Researcher: A strand edge asks two things of a partner: hydrogen bonds for its backbone and cover for its greasy side chains. That is the problem facing this minibinder against PilO2, a type 4b pilus protein from Arsenophonus nasoniae.

The target sequence, possibly a single domain, is: MRHFTPSADTRALPEADNQIQRLTTFAQRMRLPINLQEDDNRQVSANGEERIMPWRSFSFSLETAIPPTLLFDELDDLGLRLHVITITLNQGRLSYRMEGKLYAKS

The starting binder is: SIEIDEKLIKKALKLAKEYKEKLLKEKGLKPEDVDIDIKIILETEEGPFIEIILFFPPGYPGLRIIYPGHNESKYPRFKLEEILNQ

Structure prediction before any mutation:
Amino acid sequence: MRHFTPSADTRALPEADNQIQRLTTFAQRMRLPINLQEDDNRQVSANGEERIMPWRSFSFSLETAIPPTLLFDELDDLGLRLHVITITLNQGRLSYRMEGKLYAKS
Amino acid sequence: SIEIDEKLIKKALKLAKEYKEKLLKEKGLKPEDVDIDIKIILETEEGPFIEIILFFPPGYPGLRIIYPGHNESKYPRFKLEEILNQ
């Protein structure tokens, strides 16, 4: 599997406000403390030129005791791309951290 | 995308426990001195894999102190396909 990068043609990407509202509603319903930060869409090439990506990108993270397999359908429906799942075993207790991205239209 | 289920999580935990027990015997550490994280990394050019991360007390011989944000350089990495085929 190759690393995902959105197309420069962003017409297939969802509207950011809609997806943020859906994620917020999901987080409130599930009582999940979700962190969401918009990524910097400026990149500087090796020759010093700045480029603004044609999409908006948001990094999300959440921590929960809920096994991720119970959340996958909802996360996929929300358009979230999971990059990392961290399983922590501390003093016999399991917890999960999920990190990923949401891409959206400008 | 990769399907992650309870069976995969259980296999990952078993692998981490076995690796932890091996290192504890070799280094004379108590189980409470070492914490475990298991990372299932889904998006790489080489495909998905599992990393087992053991956190040891500072200054322990034979281990490099990992800078904040640089945790995986020395820990074992297993391709997810190999774990699932066991």

Modeller: The structures, and every verdict on binding, come from computation rather than measurement. The binder's first strand pairs with the target, I36, I38, I40 and L42 hydrogen-bonding through their backbones to target L89, I87, I85 and H83, respectively. Binder helix residues I9 and L13 rest against target I87 and L94. Each candidate mutates the template, meaning the best binder so far.

Researcher: What does I36->V + I38->Q do?

Modeller: It brings a large predicted loss. Both strand positions bonded to the target's backbone, and now no reliable complex emerges. Valine is smaller and glutamine polar, but their effects cannot be separated.

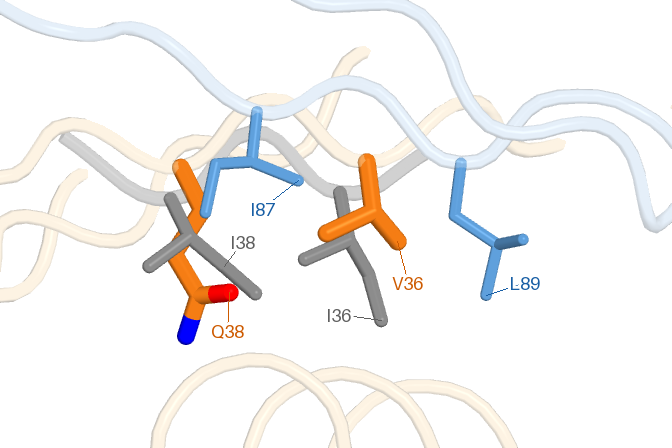
I36->V + I38->Q near target I87 and L89, with old side chains gray, new ones orange and target residues blue. Only one of the repeated predictions is pictured each time, with dashes for its possible hydrogen bonds; the discussion ignores those that don't recur across predictions.

Researcher: And I41->D?

Modeller: Predicted affinity is higher, so this becomes the template. Either strand residue touches target V84, while binder I4 shifts from target F72 toward L82 and V84. The contacts leave aspartate's advantage unexplained.

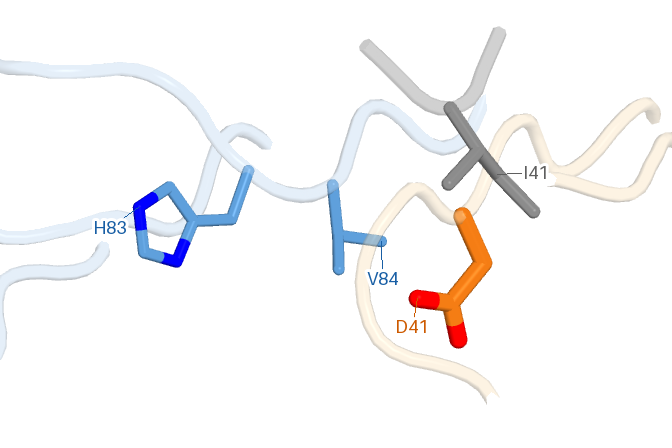
I41->D beside target H83 and V84.

Researcher: How does A12->L + E43->S compare?

Modeller: It scores above the template, and both mutations are kept. Helix position 12 makes no lasting target contact either way. In the loop, glutamate's hydrogen bonds to target H3 and H83 give way to bonds from serine's backbone. That may extend the strand pairing, though neither mutation is tested alone.

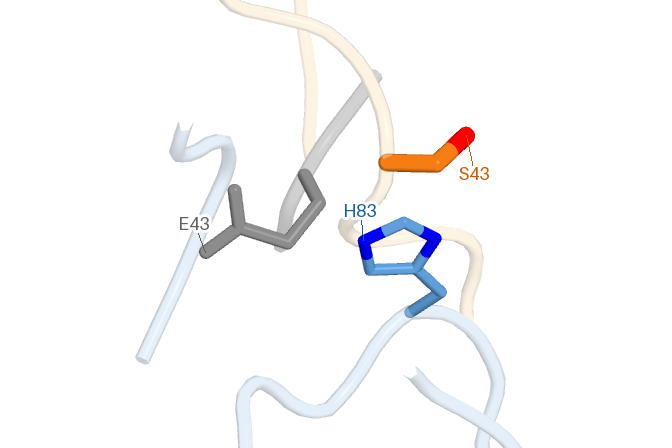
E43->S near target H83, with the old binder laid onto the new pose.

Researcher: What about S43->Y?

Modeller: That ranks lower. Tyrosine leans on target F4 and H83 but loses serine's backbone bonds to H3 and H83. Its bulk may push the loop out of position.

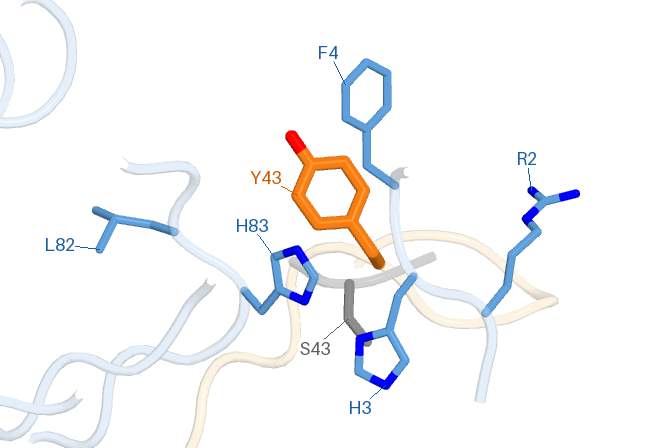
S43->Y among target R2, H3, F4, L82 and H83.

Researcher: How does D37->P + L42->N fare?

Modeller: It is predicted to bind far worse, with no dependable placement. D37 hydrogen-bonded to target T88, and L42 nestled among target R2, L82, H83 and I85. Proline suits strands poorly and asparagine gives up hydrophobic surface, so either could be responsible.

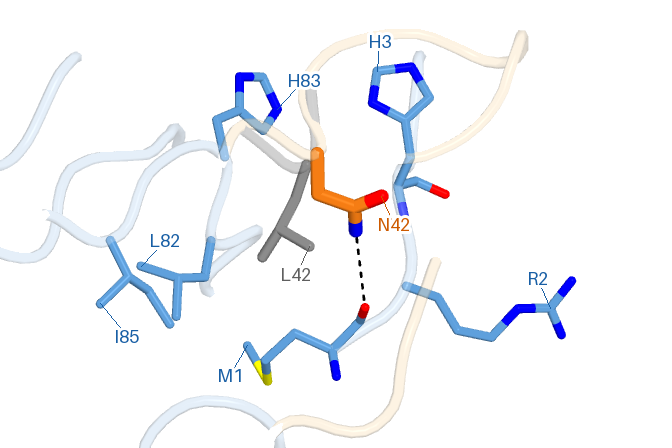
L42->N near target M1, R2, H3, L82, H83 and I85.

Researcher: And L42->F + P68->G?

Modeller: A predicted gain, and both carry forward. Phenylalanine keeps the backbone bond and contact with target H83, trading R2, L82 and I85 for M1. Binder I38 also gains side-chain contact with target I87. Binder loop position 68 has no steady hold on the target, and the credit cannot be assigned.

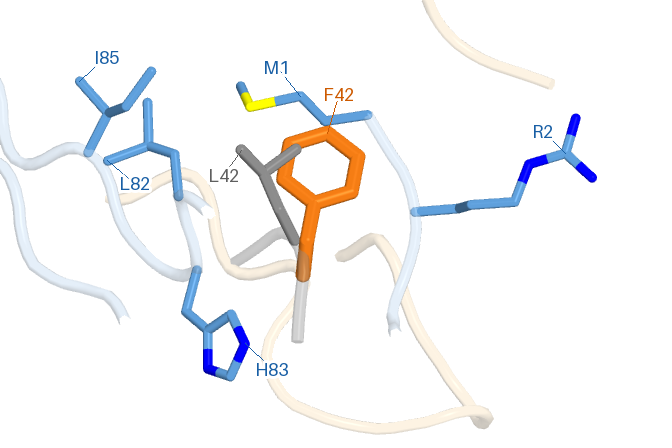
L42->F with target M1, R2, L82, H83 and I85.

Researcher: What happens with D5->N + I38->R?

Modeller: Predicted affinity is much lower, and the docking becomes uncertain. Loop residue D5 only grazed target T69, whereas I38 lay against target I87. A long, charged arginine in that greasy spot is the likelier culprit.

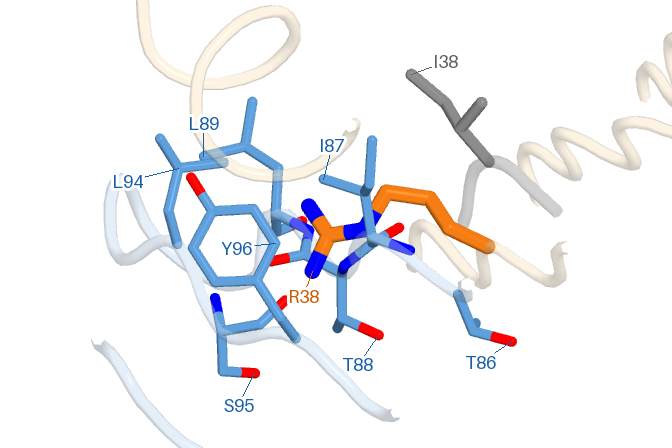
I38->R near target I87 and its neighbours, with the variant laid onto the earlier pose.

Researcher: What does I36->S give?

Modeller: It scores far below the template. The backbone bond to target L89 survives, but the side-chain contact with it disappears. Strand pairing alone appears insufficient here.

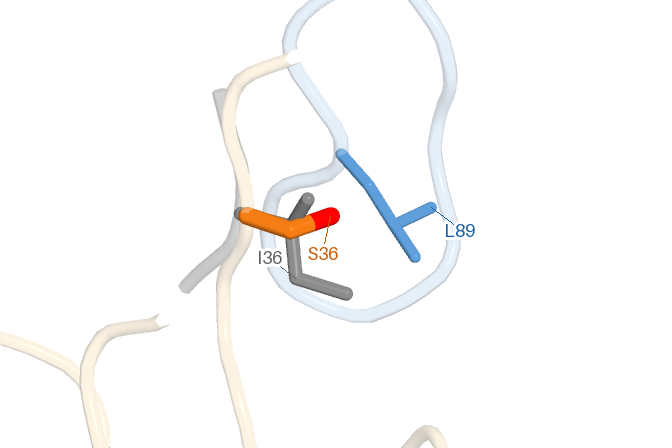
I36->S opposite target L89.

Researcher: And I36->A?

Modeller: This also ranks far lower. Alanine keeps the backbone bond, yet both it and binder K17 lose side-chain contact with target L89. Since alanine is nonpolar, missing bulk probably explains both results at this position.

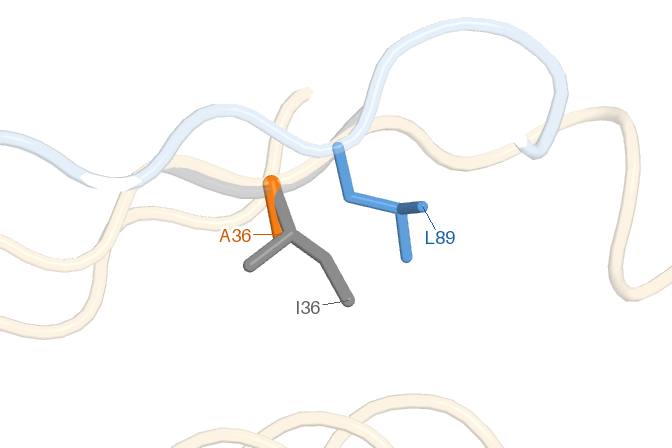
I36->A opposite target L89.

Researcher: How about D41->I?

Modeller: The reversal is a large predicted loss. Both residues touch target V84, while binder K39 moves from V84 to target T86. Aspartate might position that lysine through its charge, but that is conjecture.

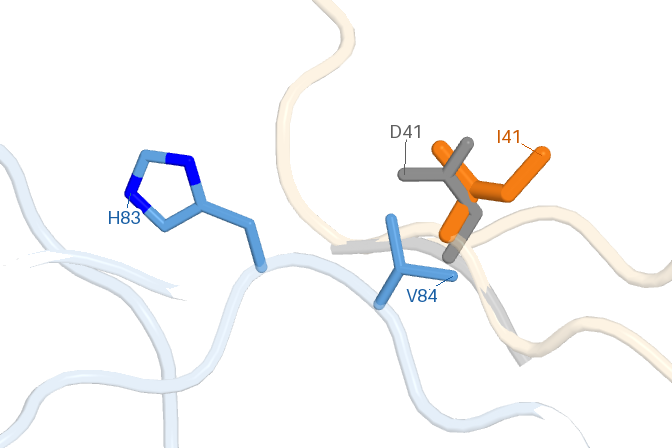
D41->I beside target H83 and V84.

Researcher: Where does L13->K + S43->I land?

Modeller: It ranks far lower, without a convincing complex. Lysine puts charge where the helix met target L94, and isoleucine crowds a loop position whose backbone bonded to target H3. Either could disrupt the fit.

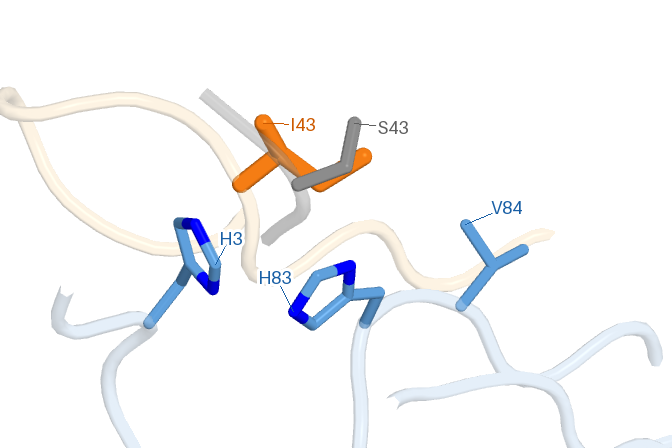
S43->I near target H3, H83 and V84.

Researcher: What of L13->T + D35->E?

Modeller: It is predicted to bind worse. Threonine no longer reaches target L94, while the longer glutamate on the strand adds target T88 to its contact with N90. Losing the helix's hydrophobic contact plausibly dominates.

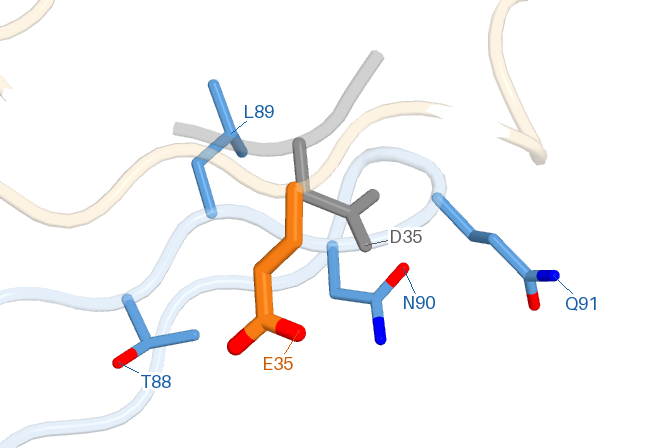
D35->E alongside target T88, L89, N90 and Q91.

Researcher: And I9->M + I38->H?

Modeller: Predicted affinity falls sharply, and no trustworthy arrangement remains. Both isoleucines touched target I87, one from the helix and one from the strand. Flexible methionine or polar histidine could spoil that cluster.

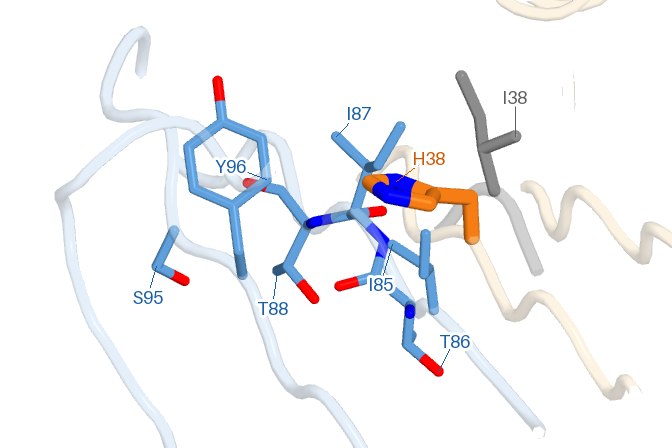
I38->H near target I87 and its neighbours, with the variant laid onto the earlier pose.

Researcher: How does F42->R do?

Modeller: It scores below the template. Arginine retains target H83 and adds a hydrogen bond to the backbone of target L82, but loses M1. Binder S43 and E45 also release target H3. A nonpolar residue seems to seat this loop better.

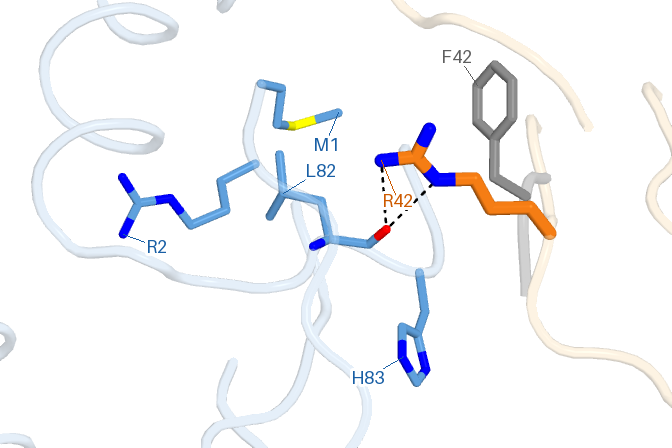
F42->R with target M1, R2, L82 and H83.

Researcher: What follows from I38->F?

Modeller: A large predicted loss, with the binder's position unresolved. This mutation stands alone, so being hydrophobic is evidently not enough opposite target I87. Isoleucine's compact, branched shape probably matters, consistent with the glutamine, arginine and histidine candidates.

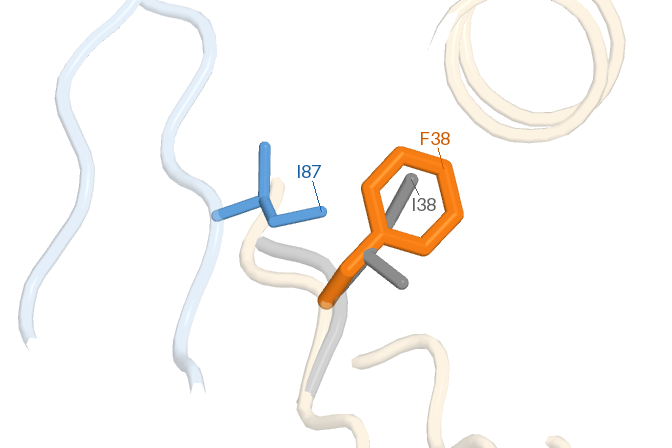
I38->F opposite target I87.

Researcher: And D35->E + F42->L?

Modeller: It ranks higher and becomes the template. Glutamate again touches target T88 and N90, while leucine keeps the backbone bond and contact with target H83 but drops M1. Neither mutation is isolated, though the result suggests that L13->T caused the earlier loss involving glutamate.

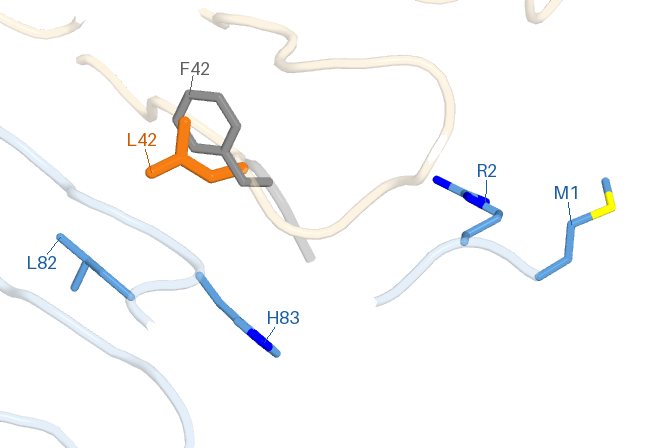
F42->L with target M1, R2, L82 and H83.

Researcher: Which design is best overall?

Modeller: That one, which is predicted to bind far better than the start and has a confidently modelled interface. It carries A12->L + D35->E + I41->D + E43->S + P68->G.

Its sequence is: SIEIDEKLIKKLLKLAKEYKEKLLKEKGLKPEDVEIDIKIDLSTEEGPFIEIILFFPPGYPGLRIIYGGHNESKYPRFKLEEILNQ

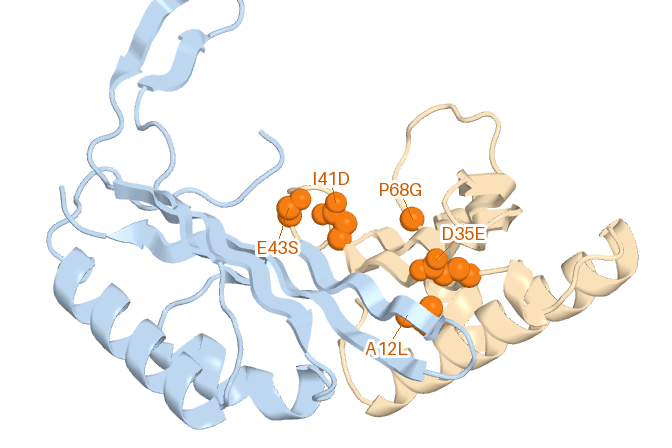
The final complex, with the target pale blue, the binder pale orange and side chains that differ from the start as orange spheres.

Researcher: So what does this target want from a binder?

Modeller: The predictions favor a strand paired with target H83 through L89, by way of the backbones of binder positions 36, 38, 40 and 42. Isoleucine suits 36 and 38, covering target L89 and I87. Hydrophobic I9 and L13 support this from the helix, and I4 meets target F72.

Between those strand positions, they favor polar side chains: D37 bonding to target T88, aspartate over isoleucine at 41, and possibly glutamate at 35. The loop does best with leucine or phenylalanine at 42 and small serine at 43.

They disfavor shrinking 36, replacing isoleucine at 38, and putting arginine at 42 or tyrosine at 43. Polar residues at 13 and proline at 37 also look risky, though those appear only in combinations.